The starting design is a 66-residue minibinder that lays two helices against the β-strands of its target, a DUF4440 domain-containing protein from Acidobacteriaceae.

Target sequence: MRLLRLLSLPLALYLLVLPLRAQTASSHEDAAIIAVLQKSAADWNRGDLDSFATSYKNSPDILFIGRTVRRGYAQMLEAYRTGYSTREKMGTLTFSNLEVQPLDEHFATATGHFHLERSAAVGNANGYFMVVMEKTPAGWKIVRDDSTSTDAAPSK

Starting design: MKISEETRNKLLFKLRIRAIKKMAKDEKELEAGIKQFRKNYKDFFSDEQLDKAVEELEKYFREKNE

A model of the two together, with the target as the first chain:
């Protein structure tokens, strides 16, 4: 009954590689969007809110849903500067489980988990973020952001 | 190509609905998710649109927990 093992193992290894390969080959725009989001985390982790904020389209038309709803780039940036006024409040940002869904050549959605590692005095934060991305001449930019998923799934 | 403000808001709305379906583990988490959803989306969608979405979420959760 060793015939079963011979037929299964080579195909199983091949199939395990296919999902990863298909994911990486599905869209060059997926990789570009992921890079924008990962760069924003790197900027945050350097304490550079201004650079972090360049991941958003500089427009009065963007919408940011955090603890409060903010309309436009200026209100969004003010919310970040007020809520994260110190390095201790900013903490270390990590994204995981990033999923990109292209809609057309100019728009996509992206979702993922975020984690803020902070001191015990400030406390960690977690959530599920959702963004609508628009391709601009300057690259992919966030035009809609909902980062309040911690409130939607309280595990207390 | 330009996508309307309404379309962008509707995309985000749909993503939030999917996130609640995916993450709520019990009725308490579902209720908390719905409360936050209504609070954050009330300025962009009518009460009728929010009510329809909430009915969809409640139906989904009932059928999932059967």
């Amino acid at each position: 009954m060793r015939l079963l093992r011979l037929l299964s193992l080579p195909l199983a290894l091949y199939l395990l590689v296919l999902p990863l390969r298909a994911q990486t080959a599905s869209s060059h725009e997926d990789a570009a969007i992921i890079a924008v989001l990962q760069k924003s985390a790197a900027d945050w982790n350097r304490g550079d809110l201004d650079s972090f904020a360049t991941s958003y389209k500089n427009s009065p038309d963007i919408l940011f849903i955090g603890r409060t709803v903010r309309r436009g780039y200026a209100q969004m940036l003010e919310a970040y500067r007020t809520g994260y006024s110190t390095r201790e409040k900013m903490g270390t940002l990590t994204f995981s489980n990033l999923e990109v869904q292209p809609l057309d050549e100019h728009f996509a959605t992206a979702t993922g988990h975020f984690h803020l590692e902070r001191s015990a005095a400030v406390g960690n934060a977690n959530g599920y973020f959702m963004v609508v991305m628009e391709k601009t001449p300057a690259g992919w930019k966030i035009v809609r952001d909902d980062s309040t998923s911690t409130d939607a799934a309280p595990s207390k | 190509m330009k996508i309307s403000e309404e379309t962008r808001n509707k995309l985000l709305f749909k993503l939030r609905i999917r996130a609640i379906k995916k993450m709520a583990k019990d009725e308490k988490e579902l209720e908390a998710g719905i409360k936050q959803f209504r609070k954050n989306y009330k300025d962009f969608f009518s009460d009728e649109q929010l009510d329809k979405a909430v009915e969809e979420l409640e139906k989904y959760f009932r059928e999932k927990n059967e």

On the binder's first helix, L11, L15, A19 and M23 cover a largely hydrophobic stretch of the target that includes L103, Y128, M130 and V132, while R8, N9, L12 and R16 meet the charged run of target R144, D145 and D146. The second helix and the loop after it reach target L63, I65, V69 and R71.

All structures and binding outcomes here are computed, and none has been checked by experiment. Each step mutates the working design, meaning the best one so far.

## Step 1: L12K/R16N/K39L

In the first helix, L12 rests on target M130 and R144 through D146, and R16 forms a salt bridge with D146. K39, in the second, grazes target R67. Compared with the starting design, these mutations produce much looser predicted binding. The variant has no reliable pose, possibly because it gives up both hydrophobic packing and a charge pair.

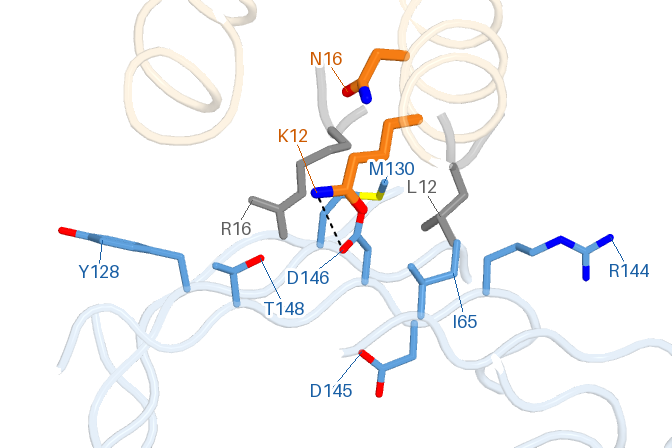
L12K and R16N near target M130, R144 and D146, with old side chains gray, new ones orange and target residues blue. These views use one predicted model apiece and draw its polar contacts as dashes; the text follows the consensus of the predictions, so the two can differ.

## Step 2: L12E/G33H

L12 now becomes an acid, while G33, a second-helix residue without steady target contact, becomes histidine. In the model, this appears to impair binding severely. No dependable pose emerges, but glutamate would plausibly be repelled by target D145 and D146.

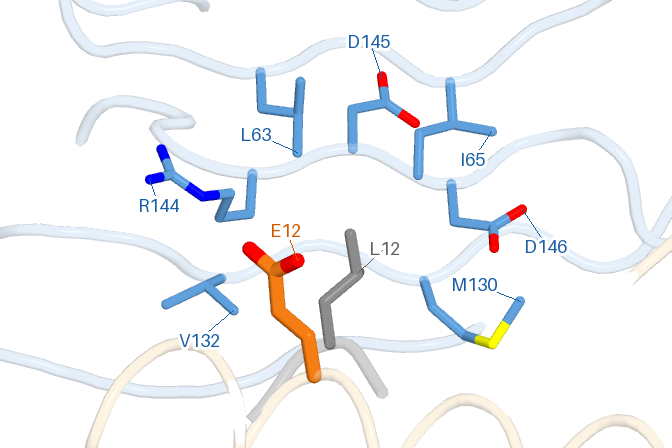
L12E, overlaid on the earlier pose, beside target R144, D145 and D146.

## Step 3: A32T/D43N/F44D

Of these binder residues, only F44 holds steady contacts, reaching from its loop to target L63, V69 and R71. The combination greatly weakens predicted binding. Replacing an aromatic ring with a small charged group on a mostly greasy patch is the likeliest cause.

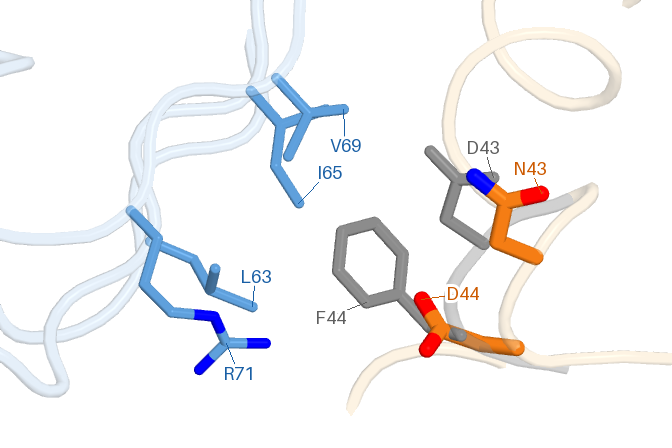
F44D and D43N near target L63, V69 and R71.

## Step 4: N9Y/Q36N/D43Q

N9 hydrogen-bonds to target R144, whereas the binder's Q36 and D43 have no regular partners. The variant's modelled interaction loses strength against the working design. Its placement is uncertain, though a bulky tyrosine may be unable to reproduce asparagine's short polar link.

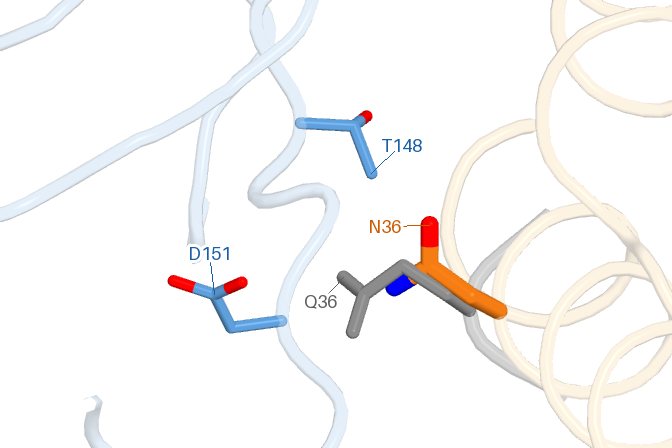
Q36N with target T148 and D151.

## Step 5: L12F/M23F

Two first-helix residues become phenylalanine: L12, in the middle of the interface, and M23, which leans on target Y128. What follows is impaired binding in the prediction. Both positions stay hydrophobic, so the trouble may be the size or shape of a ring.

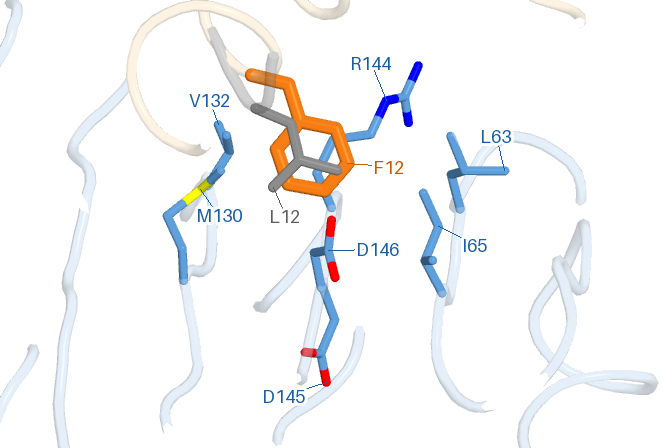
L12F among target L63, I65, M130 and R144.

## Step 6: M23L/Q36M

M23 trades its flexible chain against target Y128 for a branched one, and the second helix's noncontacting Q36 becomes methionine. Relative to the working design, the pair gives looser predicted binding. Leucine may fit Y128 less well, but there is no trustworthy pose to confirm it.

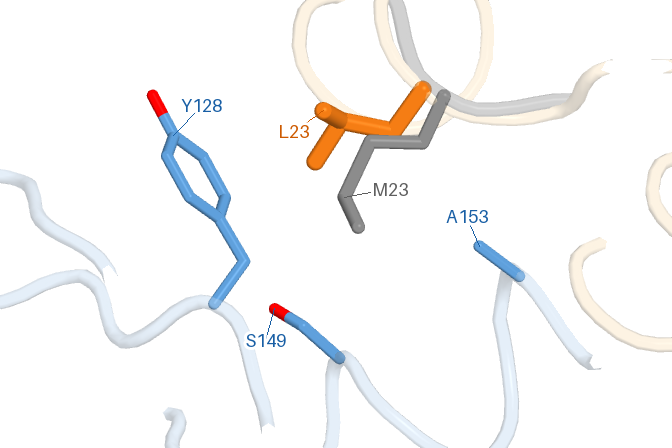
M23L, overlaid on the earlier pose, near target Y128.

## Step 7: L12P/M23V

These mutations replace the leucine lying on target M130 and R144 through D146, and the methionine on target Y128. As modelled, they appear to damage binding badly. Proline lacks the backbone hydrogen-bond donor a helix needs, so it may distort the main binding helix.

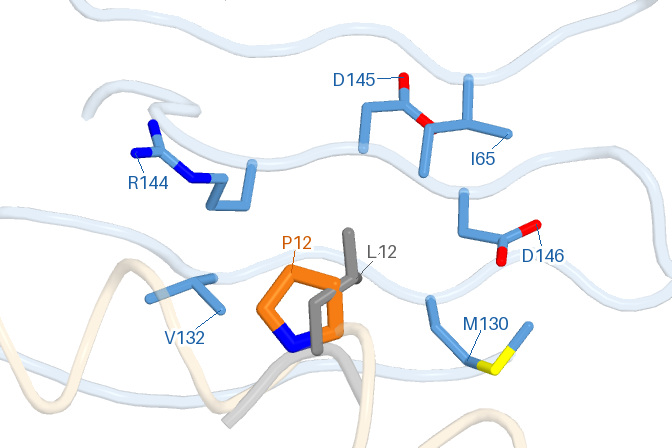
L12P, overlaid on the earlier pose, facing target M130 and D146.

## Step 8: L12P/F44V

The same proline comes with a smaller side chain at F44, the binder's contact with target L63, V69 and R71. Together they weaken predicted binding. A strained helix and a less well covered hydrophobic patch could each contribute.

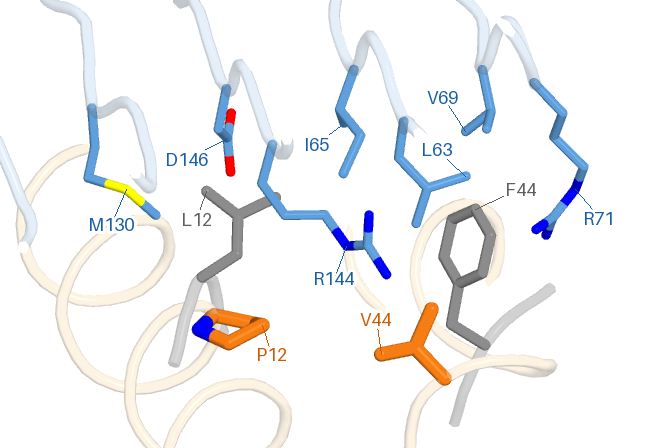
L12P and F44V with target L63, V69, R71 and M130.

## Step 9: E5S/N40D

E5, early in the first helix, only brushes target R144, and N40, in the second, sits against target I65 and V69. The variant's computed interaction gains strength, and it becomes the working design.

S5 now hydrogen-bonds to target R144. D40 keeps the I65 contact but loses V69, and binder R16 comes off target M130. A short, well-placed hydroxyl may serve better than a long acid that hardly engages, although neither mutation is tested alone.

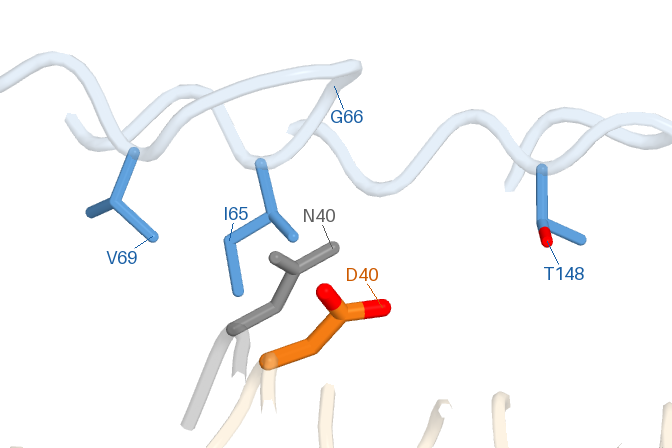
N40D near target I65 and V69.

## Step 10: L12V/Y41F/F44V

The binder is trimmed at its central leucine, at the F44 ring on target L63 and V69, and at Y41, which touches target I65 and hydrogen-bonds to D146. The predicted result is a large loss of binding. Phenylalanine lacks tyrosine's hydroxyl and the valines offer less surface, but these effects cannot be separated here.

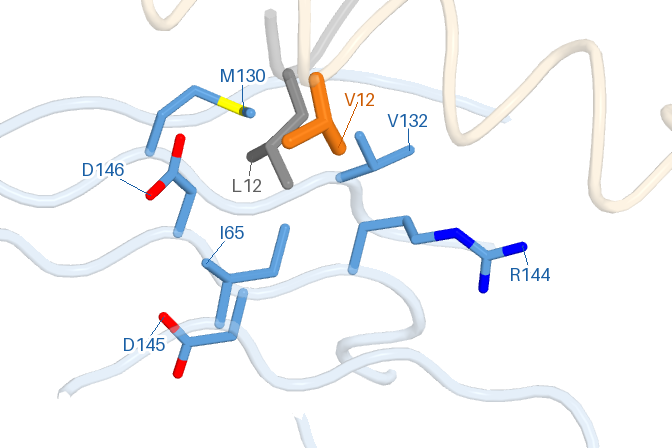
L12V beside target M130, R144 and D146.

## Step 11: L11K/K22A/D40E

L11 nestles against target L103 and V132, K22 pairs with target E99, and D40 touches target I65. Against the working design, the mutations yield far looser computed binding. Putting a charge between hydrophobic residues is probably costly, and removing the salt bridge may add to it.

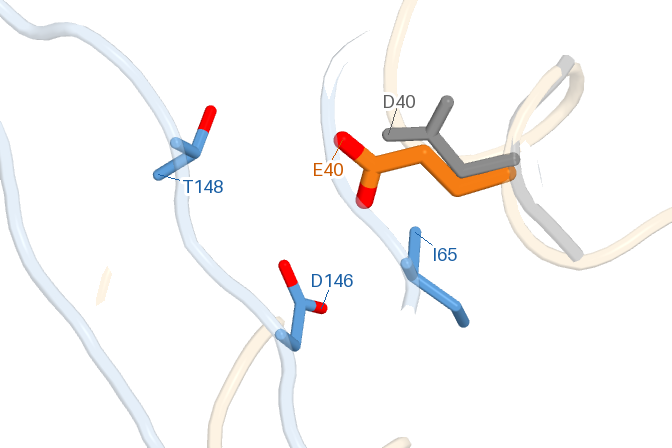
D40E, overlaid on the earlier pose, near target I65, D146 and T148.

## Step 12: I3Y/L15S

I3, in the opening loop, touches target F107, and L15 covers target T109, T111 and M130. The modelled pair appears to impair binding greatly. Serine seems too small and polar to take over from leucine, though without a settled pose the tyrosine's part is unclear.

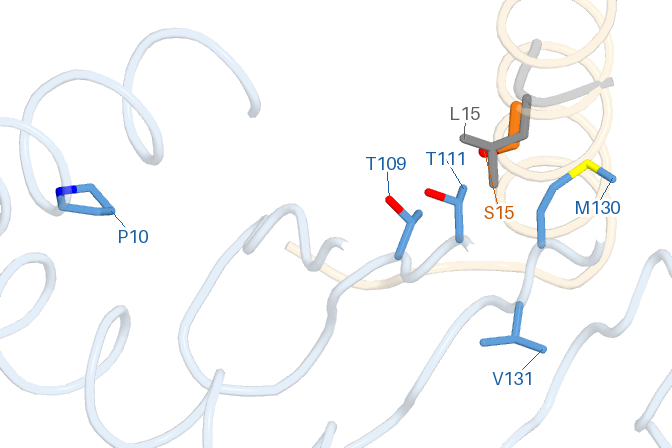
L15S facing target T109, T111 and M130.

## Step 13: R8V/K14L

R8 lies against target F107 and the like-charged R144, and forms a salt bridge with target E134. Binder K14 has no lasting contact. R8V/K14L sharply weakens predicted binding. Valine removes the repulsion, but it also forfeits the salt bridge, has little reach and suits helices poorly, any of which might matter.

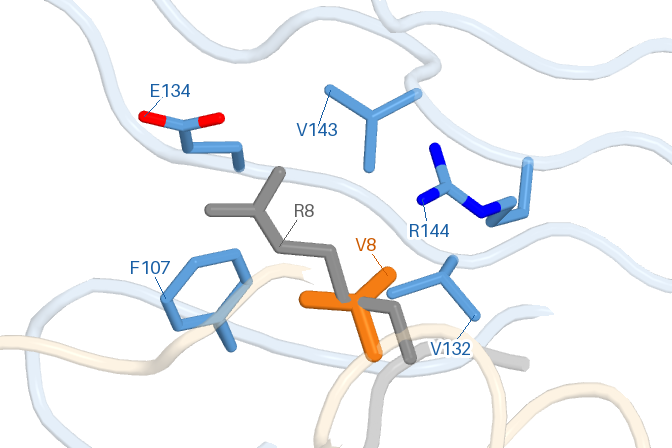
R8V among target F107, E134 and R144.

## Step 14: I3Y/R8L/N9D

I3 and R8 both contact target F107, while R8 sits close to target R144 and N9 hydrogen-bonds to it. This variant's predicted interaction gains a great deal of strength, and all three mutations join the working design.

Y3 keeps F107 and adds a hydrogen bond to target D104. L8 fits against target F107, V143 and R144, and D9 forms salt bridges with target R71 and R144. Binder M23 loses a contact with target T150. Credit cannot be divided, but removing a positive charge and adding a negative one beside two arginines, while preserving packing, is a plausible explanation.

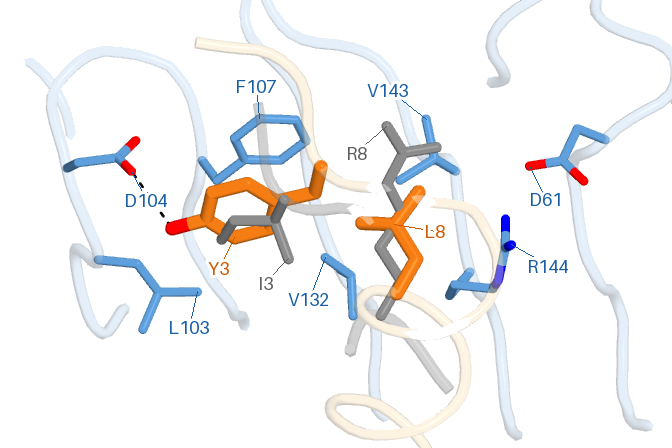
R8L and I3Y with target D104, F107, V143 and R144.

## Step 15: L12V/I17V

Two first-helix residues shrink to valine: L12, now resting on target R144 through D146, and I17, which has no steady partner. No appreciable net effect on binding is predicted, and the working design stays. V12 touches only R144, so leucine's other contacts seem dispensable here. That hints that Y41F or F44V drove the loss in step 10, albeit in a different background.

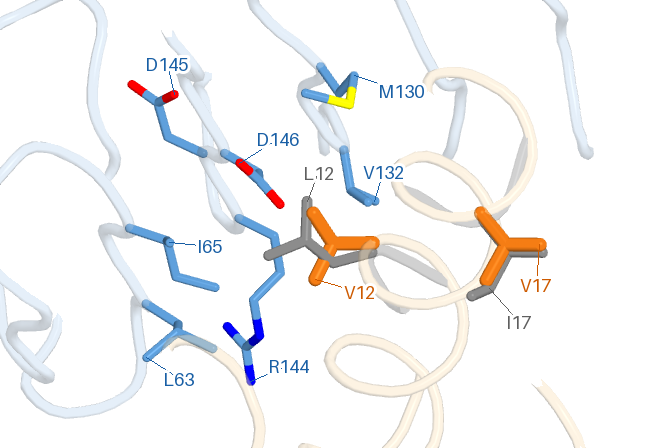
L12V and I17V with target R144, D145 and D146.

## Step 16: L8F/D40W

Aromatic rings replace L8, against target F107, V143 and R144, and D40, against target I65. Compared with the working design, they produce much looser modelled binding. F8 keeps the same neighbours and W40 adds target T148, but D9 loses its salt bridge to target R71 and L12 leaves target D145. The extra bulk may nudge the binder out of position.

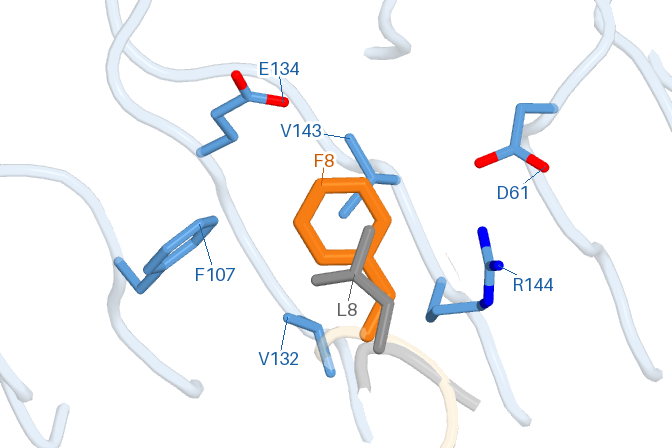
L8F among target F107, V143 and R144.

## Step 17: K2E/R16F/F44A

K2 just skims target F107, R16 pairs with target D146, and F44 covers target L63, V69 and R71. Modelled together, the mutations appear to hurt binding severely. No clear pose remains, and as in steps 1 and 3, losing R16's charge or F44's ring is the natural suspect.

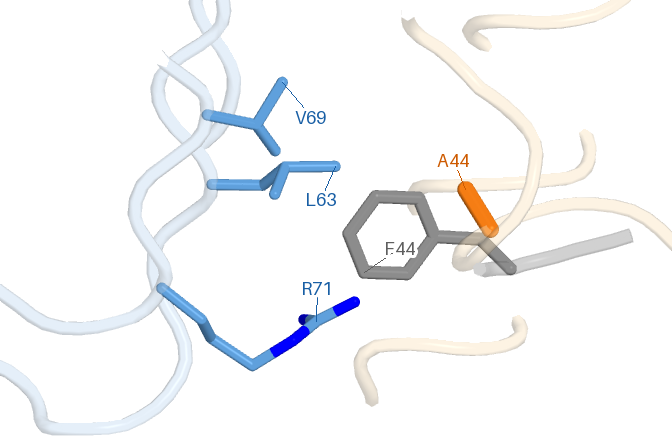
F44A, overlaid on the earlier pose, by target L63, V69 and R71.

## Step 18: L8F/L15I

Both leucines lie on the first helix, L8 by target F107, V143 and R144, and L15 by target T109 and M130. Replacing them greatly weakens predicted binding. The new side chains touch the same residues, so the contacts do not explain the drop. L8F is shared with step 16, which casts suspicion on the ring without isolating it.

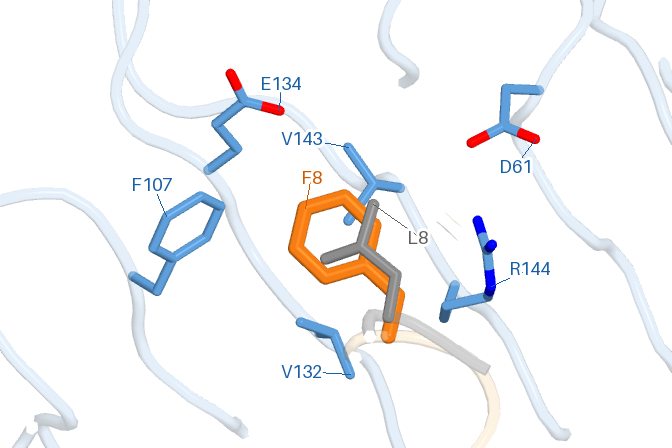
L8F near target F107, V132 and V143.

## Step 19: L8I/L12R/D40E

L8 and L12 both lean on target R144, and D40 on target I65. The variant's expected interaction loses much of its strength against the working design. The pose is unresolved, but R12 would bring a positive charge next to R144, and isoleucine's branching may fit position 8 poorly.

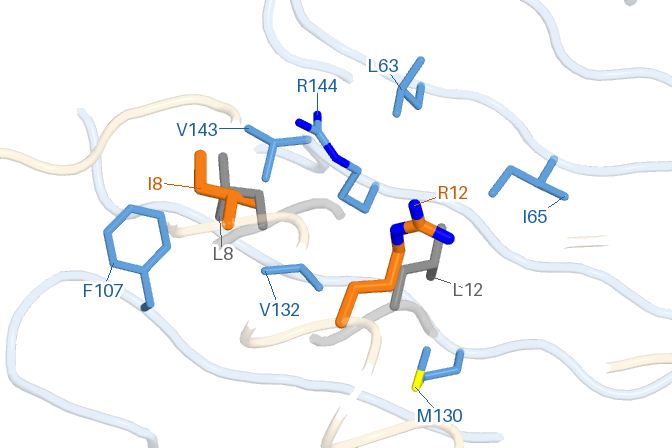
L12R and L8I with target F107, M130 and R144.

## The final design and what the target wants

The best design overall comes from step 14. It carries I3Y/E5S/R8L/N9D/N40D, has a confidently modelled interface, and is predicted to bind far better than the start.

Final design: MKYSSETLDKLLFKLRIRAIKKMAKDEKELEAGIKQFRKDYKDFFSDEQLDKAVEELEKYFREKNE

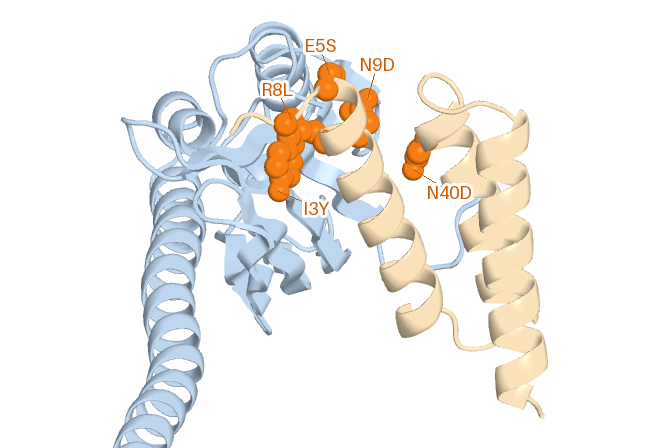
The final complex, with the target pale blue, the binder pale orange and side chains that differ from the start as orange spheres.

The predictions favor a binder that complements target R71 and R144, with a small hydrogen-bonding serine at position 5, an acid at 9 and an uncharged leucine at 8. Nearby, tyrosine at 3 suits target F107 and D104. Since mutations always came in groups, these individual preferences are inferences.

They also favor keeping the hydrophobic contacts: L11 on target L103 and V132, L15 and A19 around target M130, and F44 on target L63 and V69. Binder R16 and Y41 supply a positive charge and a hydroxyl for target D146. Position 12 accepts a modest aliphatic side chain, either leucine or valine.

What the predictions disfavor are variants with a charge, ring or proline at 12, polar replacements at 11 or 15, or a smaller residue at 44. Hydrophobicity alone does not appear to be enough, since designs with phenylalanine, valine or isoleucine at 8, or isoleucine at 15, also fall behind.